A protein surface that mixes aromatic rings, charged groups and exposed loop backbone poses a chemical problem: a binder must cover the nonpolar parts while replacing the hydrogen bonds that polar groups lose when water is displaced. Here that surface belongs to a DUF664 domain-containing protein from Catenulispora, and the binder is a nanobody.

Target sequence: MLTRLHPPIAADERASLNAFLDGARAAIRASCSGVSDTDARRIALPGSGLTLCGAVSHLRWAEATWFEVALRGERDRAPTQDYLTDPDVPLAQLLDEYDAQCDLSRAIVATLSLDTSVAGGGTRYNVRWILLHMLEETRRLLGLIEAVRELVAAGSVTG

Starting nanobody: QVQLQESGGGLVQAGGSLRLSCAASGSLDGLLVVGWYRQAPGKEREQVAGIFVFGITGYADSVKGRFTISRDNDTVYLQMNSLKPEDTAVYYCAASKSSLLPYRGDIDYWGQGTQVTVSS

All structures and outcomes here are computational predictions for the interface, not measurements. Numbering is sequential along each chain, and residues belong to the binder unless labelled as the target's. Each trial modifies the template, the best design so far.

Initially, L32 in CDR1 and F54 in CDR2 rest against target W66 and Y125, while CDR3 reaches target H58, T65, E137 and R140.

## Trial 1

The variant with L31->F, F54->W and D106->E is predicted to lose affinity. In the template, L31 grazes target Y125, F54 sits in a largely nonpolar pocket, and D106 forms a salt bridge with target R140. The variant cannot be placed reliably on the target, and no single replacement can be blamed. The template stands.

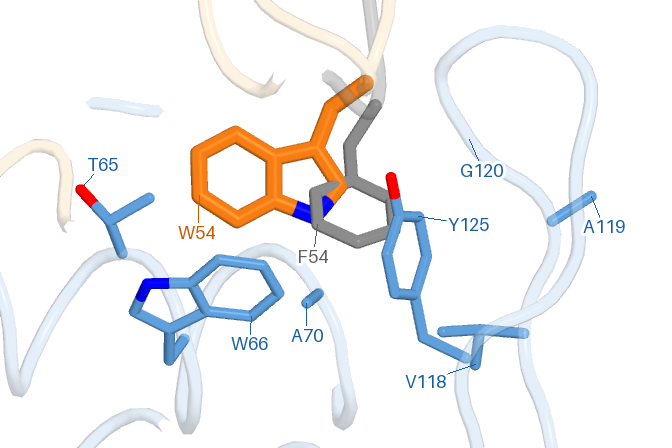
F54->W laid onto the earlier pose, with the old side chain gray, the new one orange, and target residues including W66, A70 and Y125 blue. Each close-up shows one of several predicted models, with close polar atoms joined by dashes; some don't hold up in repeat predictions, and the text doesn't count them.

## Trial 2

With P102->M, predicted affinity improves over the template. This CDR3 proline only brushes target Y83, whereas methionine packs against target Q81 and Y83 and makes a backbone hydrogen bond to the latter. A longer side chain and a less constrained backbone may both help. M102 is carried forward.

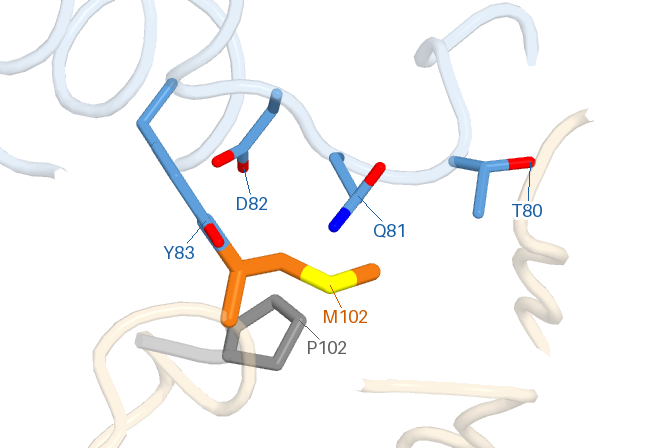
P102->M beside target T80, Q81, D82 and Y83.

## Trial 3

Together, L32->F and Y59->R leave predicted affinity about the same. F32 keeps leucine's contacts with target W66, Y125 and W129 and adds target H133. In CDR2, R59 retains the hydrogen bond to target T80, which uses the binder's backbone. Framework Q47 gains contact with target Q81 while F54 loses target V118, so gains and losses may cancel. Neither replacement is kept.

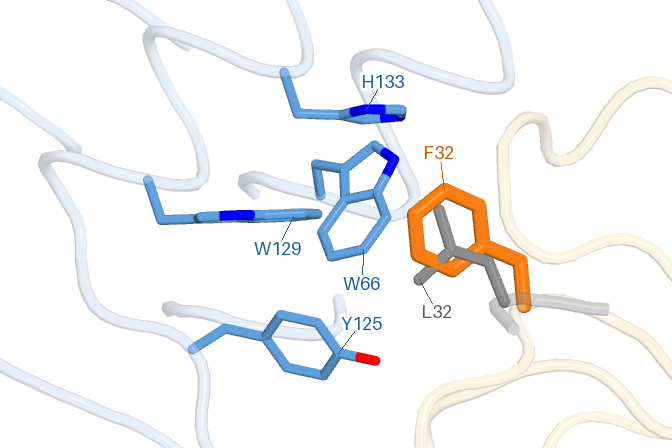
L32->F among target W66, Y125, W129 and H133.

## Trial 4

For F54->W alone, modelled affinity is sharply down. Phenylalanine fits among target W66, A70, V118, A119, G120 and Y125, but tryptophan yields no dependable complex. Its larger ring system probably exceeds the available space. F54 stays.

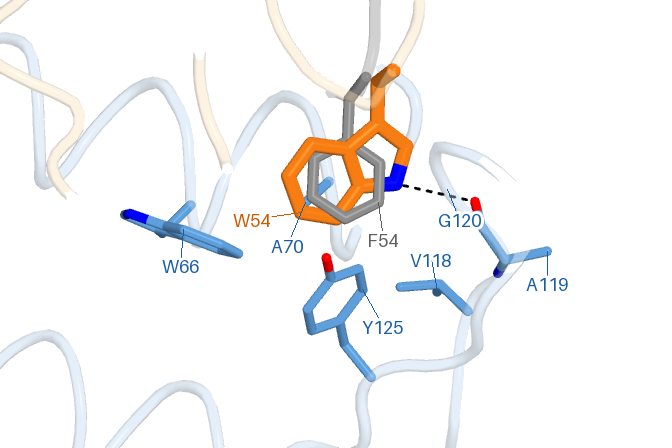
F54->W with target W66, A70, V118 and Y125.

## Trial 5

Introducing F54->Y greatly lowers predicted affinity. Tyrosine adds only a hydroxyl, yet the binding geometry becomes uncertain. The pocket plausibly lacks either room or a hydrogen-bond partner for that group, and a tight fit would explain the tryptophan result too. The template is unchanged.

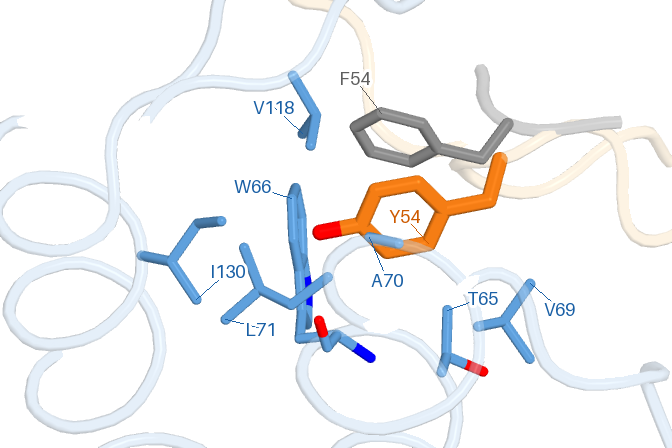
F54->Y laid onto the earlier pose, near target W66, V69, A70 and L71.

## Trial 6

The variant with S99->I, M102->H and Y103->G is expected to lose much of its affinity. Isoleucine lacks the hydroxyl of S99, which hydrogen-bonds to target E137. Histidine displaces the methionine lying against target Q81 and Y83, and glycine removes the ring covering target S48 and L50. No reliable complex emerges to separate these effects, and all three are discarded.

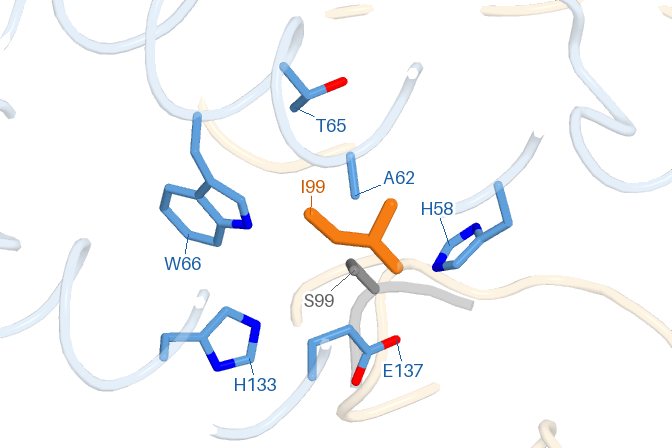
S99->I near target H58, W66, H133 and E137.

## Trial 7

With F54->W and Y103->S, predicted affinity falls far below the template's. Tryptophan is already costly alone, and serine is probably too short to reproduce tyrosine's packing against target S48 and L50. The variant's placement is unresolved and serine's share of the loss unknown. Neither is kept.

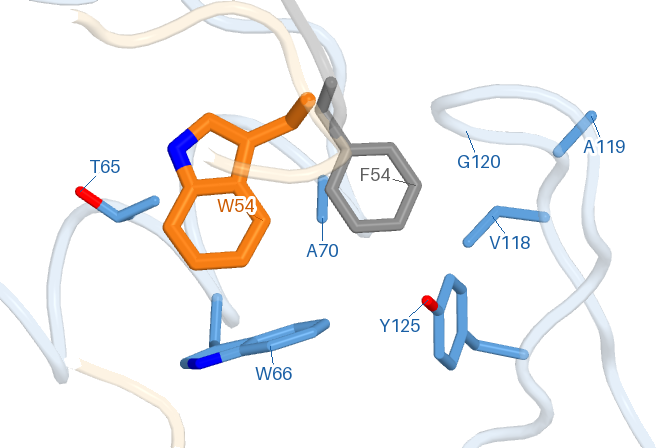
F54->W amid target T65, W66, A70 and Y125.

## Trial 8

Within the binder, L31->F and Y103->F increase predicted affinity. Position 31 goes from no stable contact to a light touch on target G121 and Y125. F103 gives up the hydrogen bond to target S48 but extends its packing from target S48 and L50 to G49 and Y83. This suggests that the ring matters more than the hydroxyl, although the gain belongs to the pair. Both enter the template.

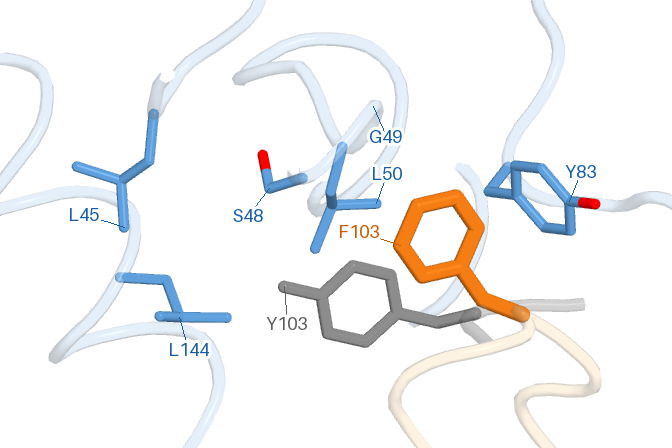
Y103->F beside target S48, G49, L50 and Y83.

## Trial 9

For L100->R, computed affinity is down. The CDR3 leucine packs against target A62, T65 and W66. Arginine keeps only target T65 of these, adding a hydrogen bond to it and a salt bridge to target D82, while V53 gains contact with target W66. In this setting, the new bonds may not repay the lost packing and the cost of desolvating a charge. L100 stays.

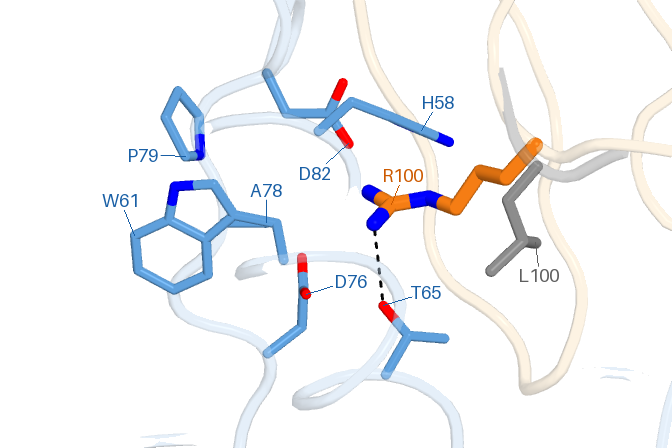
L100->R with target W61, T65, D76 and D82.

## Trial 10

Introducing F31->H and Y59->D lowers predicted affinity steeply. Histidine puts a more polar ring where F31 skims target G121 and Y125, and aspartate adds a charge where the backbone bonds to target T80. Either could be unfavorable, but without a trustworthy structure the cause remains open. Both are dropped.

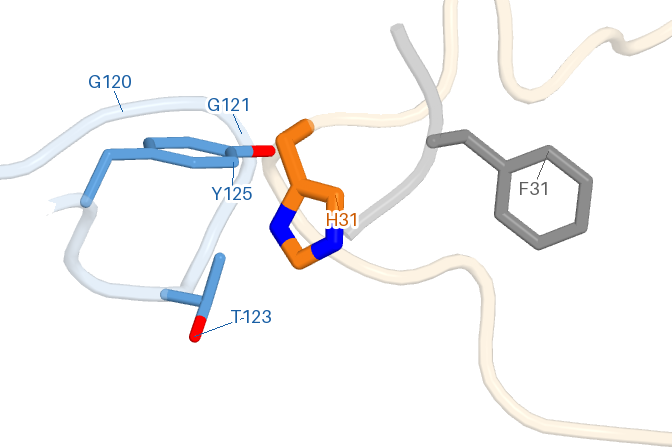
F31->H laid onto the earlier pose, near target G120, G121, T123 and Y125.

## Trial 11

The variant with M102->T and D106->Y is predicted to gain affinity. In the current template M102 only grazes target Y83, so it may have little to lose, and threonine lightly touches target T80 and Y83. Y106 trades the salt bridge with target R140 for packing against it. Aromatic rings can lie favorably against arginine and cost less to desolvate than a carboxylate, which may contribute. Both are carried forward.

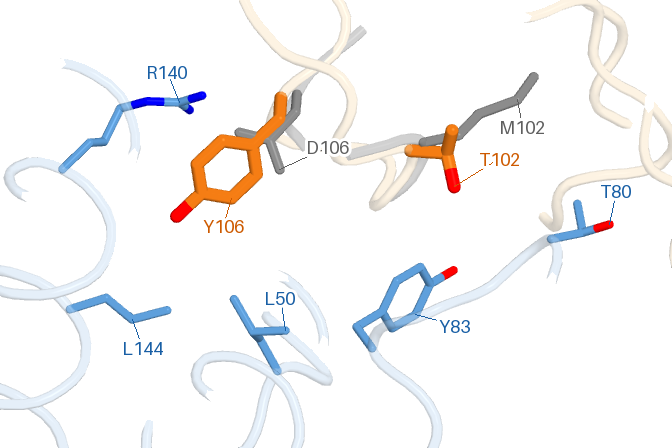
D106->Y and M102->T with target T80, Y83, R140 and L144.

## Trial 12

With L28->M, G30->L and F103->L, modelled affinity is greatly diminished. In the template, L28 brushes target G121 and G30 bonds to it, backbone to backbone. Leucine at 30 might distort that loop, while leucine at 103 removes the flat ring against target S48, G49 and Y83. No convincing arrangement is found to test either idea, and the template stands.

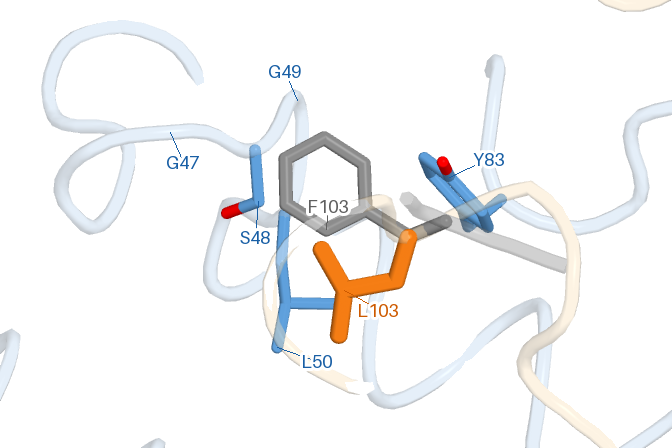
F103->L beside target S48, G49, L50 and Y83.

## Trial 13

Together, V53->I, Y106->L and I107->V decrease predicted affinity. I53 meets the same target residues as valine, and position 107 has no lasting contact in either form. L106, however, scarcely reaches target R140. Y59 also loses its bond to target T80, and F103 its contact with target G49. These losses plausibly explain the decline, and nothing is kept.

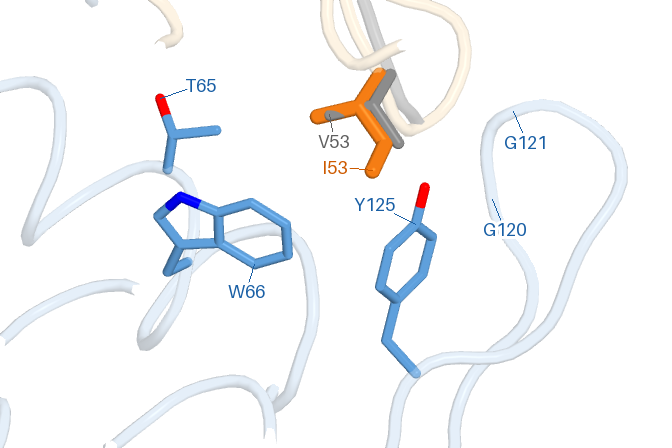
V53->I near target W66, G120 and Y125.

## Trial 14

For L101->V, R104->N and Y106->P, computed affinity is far down. The shorter V101 loses leucine's packing against target H58 and Y83, position 104 remains marginal, and P106 hardly meets target R140. F103 also leaves target S48 and G49, suggesting that CDR3 loosens broadly. The template is retained.

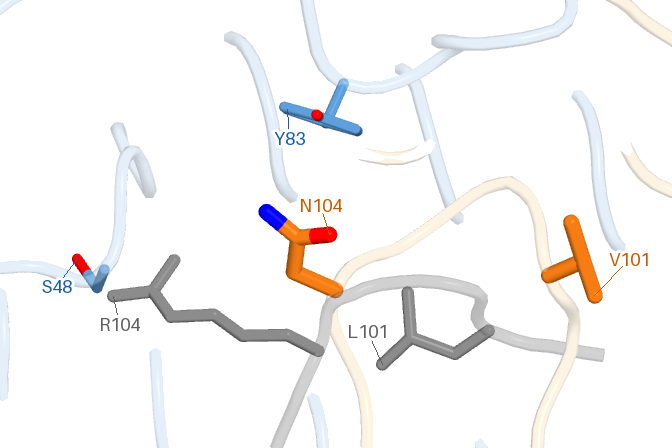
L101->V and R104->N with target S48 and Y83, the old binder laid onto the new pose.

## Trial 15

Introducing V33->A, L100->R and G105->A greatly raises predicted affinity. The binder shifts on the target. In place of leucine's nonpolar contacts, R100 lies against target W61, forms salt bridges with target D76 and D82, and hydrogen-bonds to target T65 and the backbone of target P79. Unlike glycine, A105 packs against target S48 and pairs with its backbone. Position 33 in CDR1 has no stable contact before or after.

Elsewhere, D29, G30 and V53 release target G122, G121 and G120, respectively, while L32 gains target H133 and Q47 gains target T80. Because L100->R alone is unfavorable in trial 9, the alanines or the intervening replacements at 102 and 106 may allow a pose that satisfies arginine more fully. All three are kept.

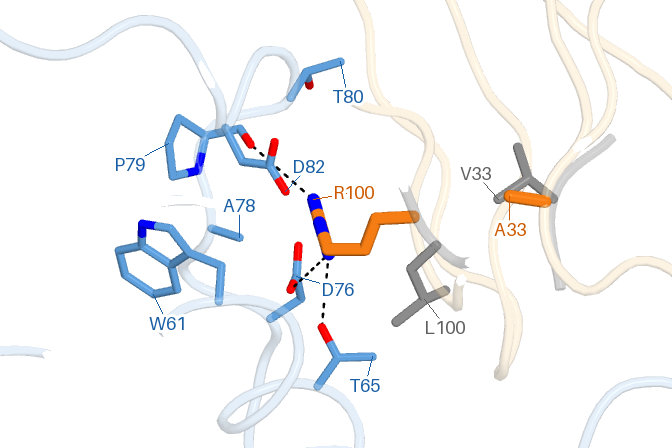
L100->R and V33->A with target W61, T65, D76, P79 and D82.

## The resulting design

Trial 15 gives the best design, with a confidently modelled interface and predicted affinity far above the start. It carries L31->F, V33->A, L100->R, P102->T, Y103->F, G105->A and D106->Y.

Final sequence: QVQLQESGGGLVQAGGSLRLSCAASGSLDGFLAVGWYRQAPGKEREQVAGIFVFGITGYADSVKGRFTISRDNDTVYLQMNSLKPEDTAVYYCAASKSSRLTFRAYIDYWGQGTQVTVSS

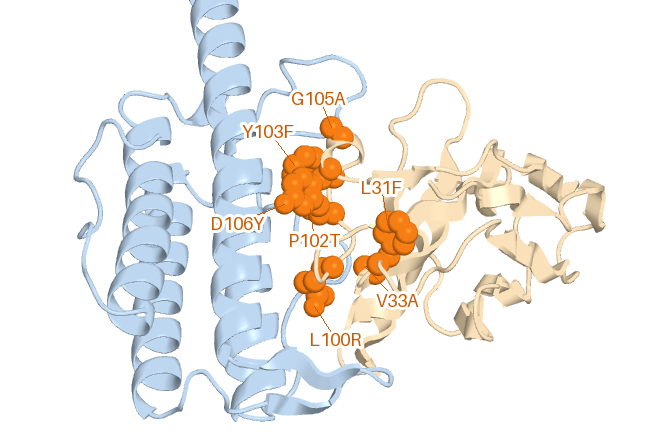
The final complex, with the target pale blue, the binder pale orange, and side chains that differ from the start as orange spheres.

The predictions favor a nonpolar anchor: phenylalanine at 54, supported by L32 and V53 around target W66. In CDR3 they favor aromatic rings at 103, against target L50, Y83, L141 and L144, and at 106, against target R140, with which D108 now forms a salt bridge. Small polar residues suit the middle, where S98 and T102 hydrogen-bond to target H58, and S99 to target W66. Backbone bonds join Y59 to target T80, and R104 and A105 to target S48. Arginine at 100 is favored in the shifted pose, where it reaches both target D76 and D82.

The predictions argue most directly against enlarging the ring at 54 or introducing the charge at 100 without enough partners. From combined replacements, they also caution against removing the rings at 103 and 106, shortening L101, or putting bulky side chains at 30 and 99.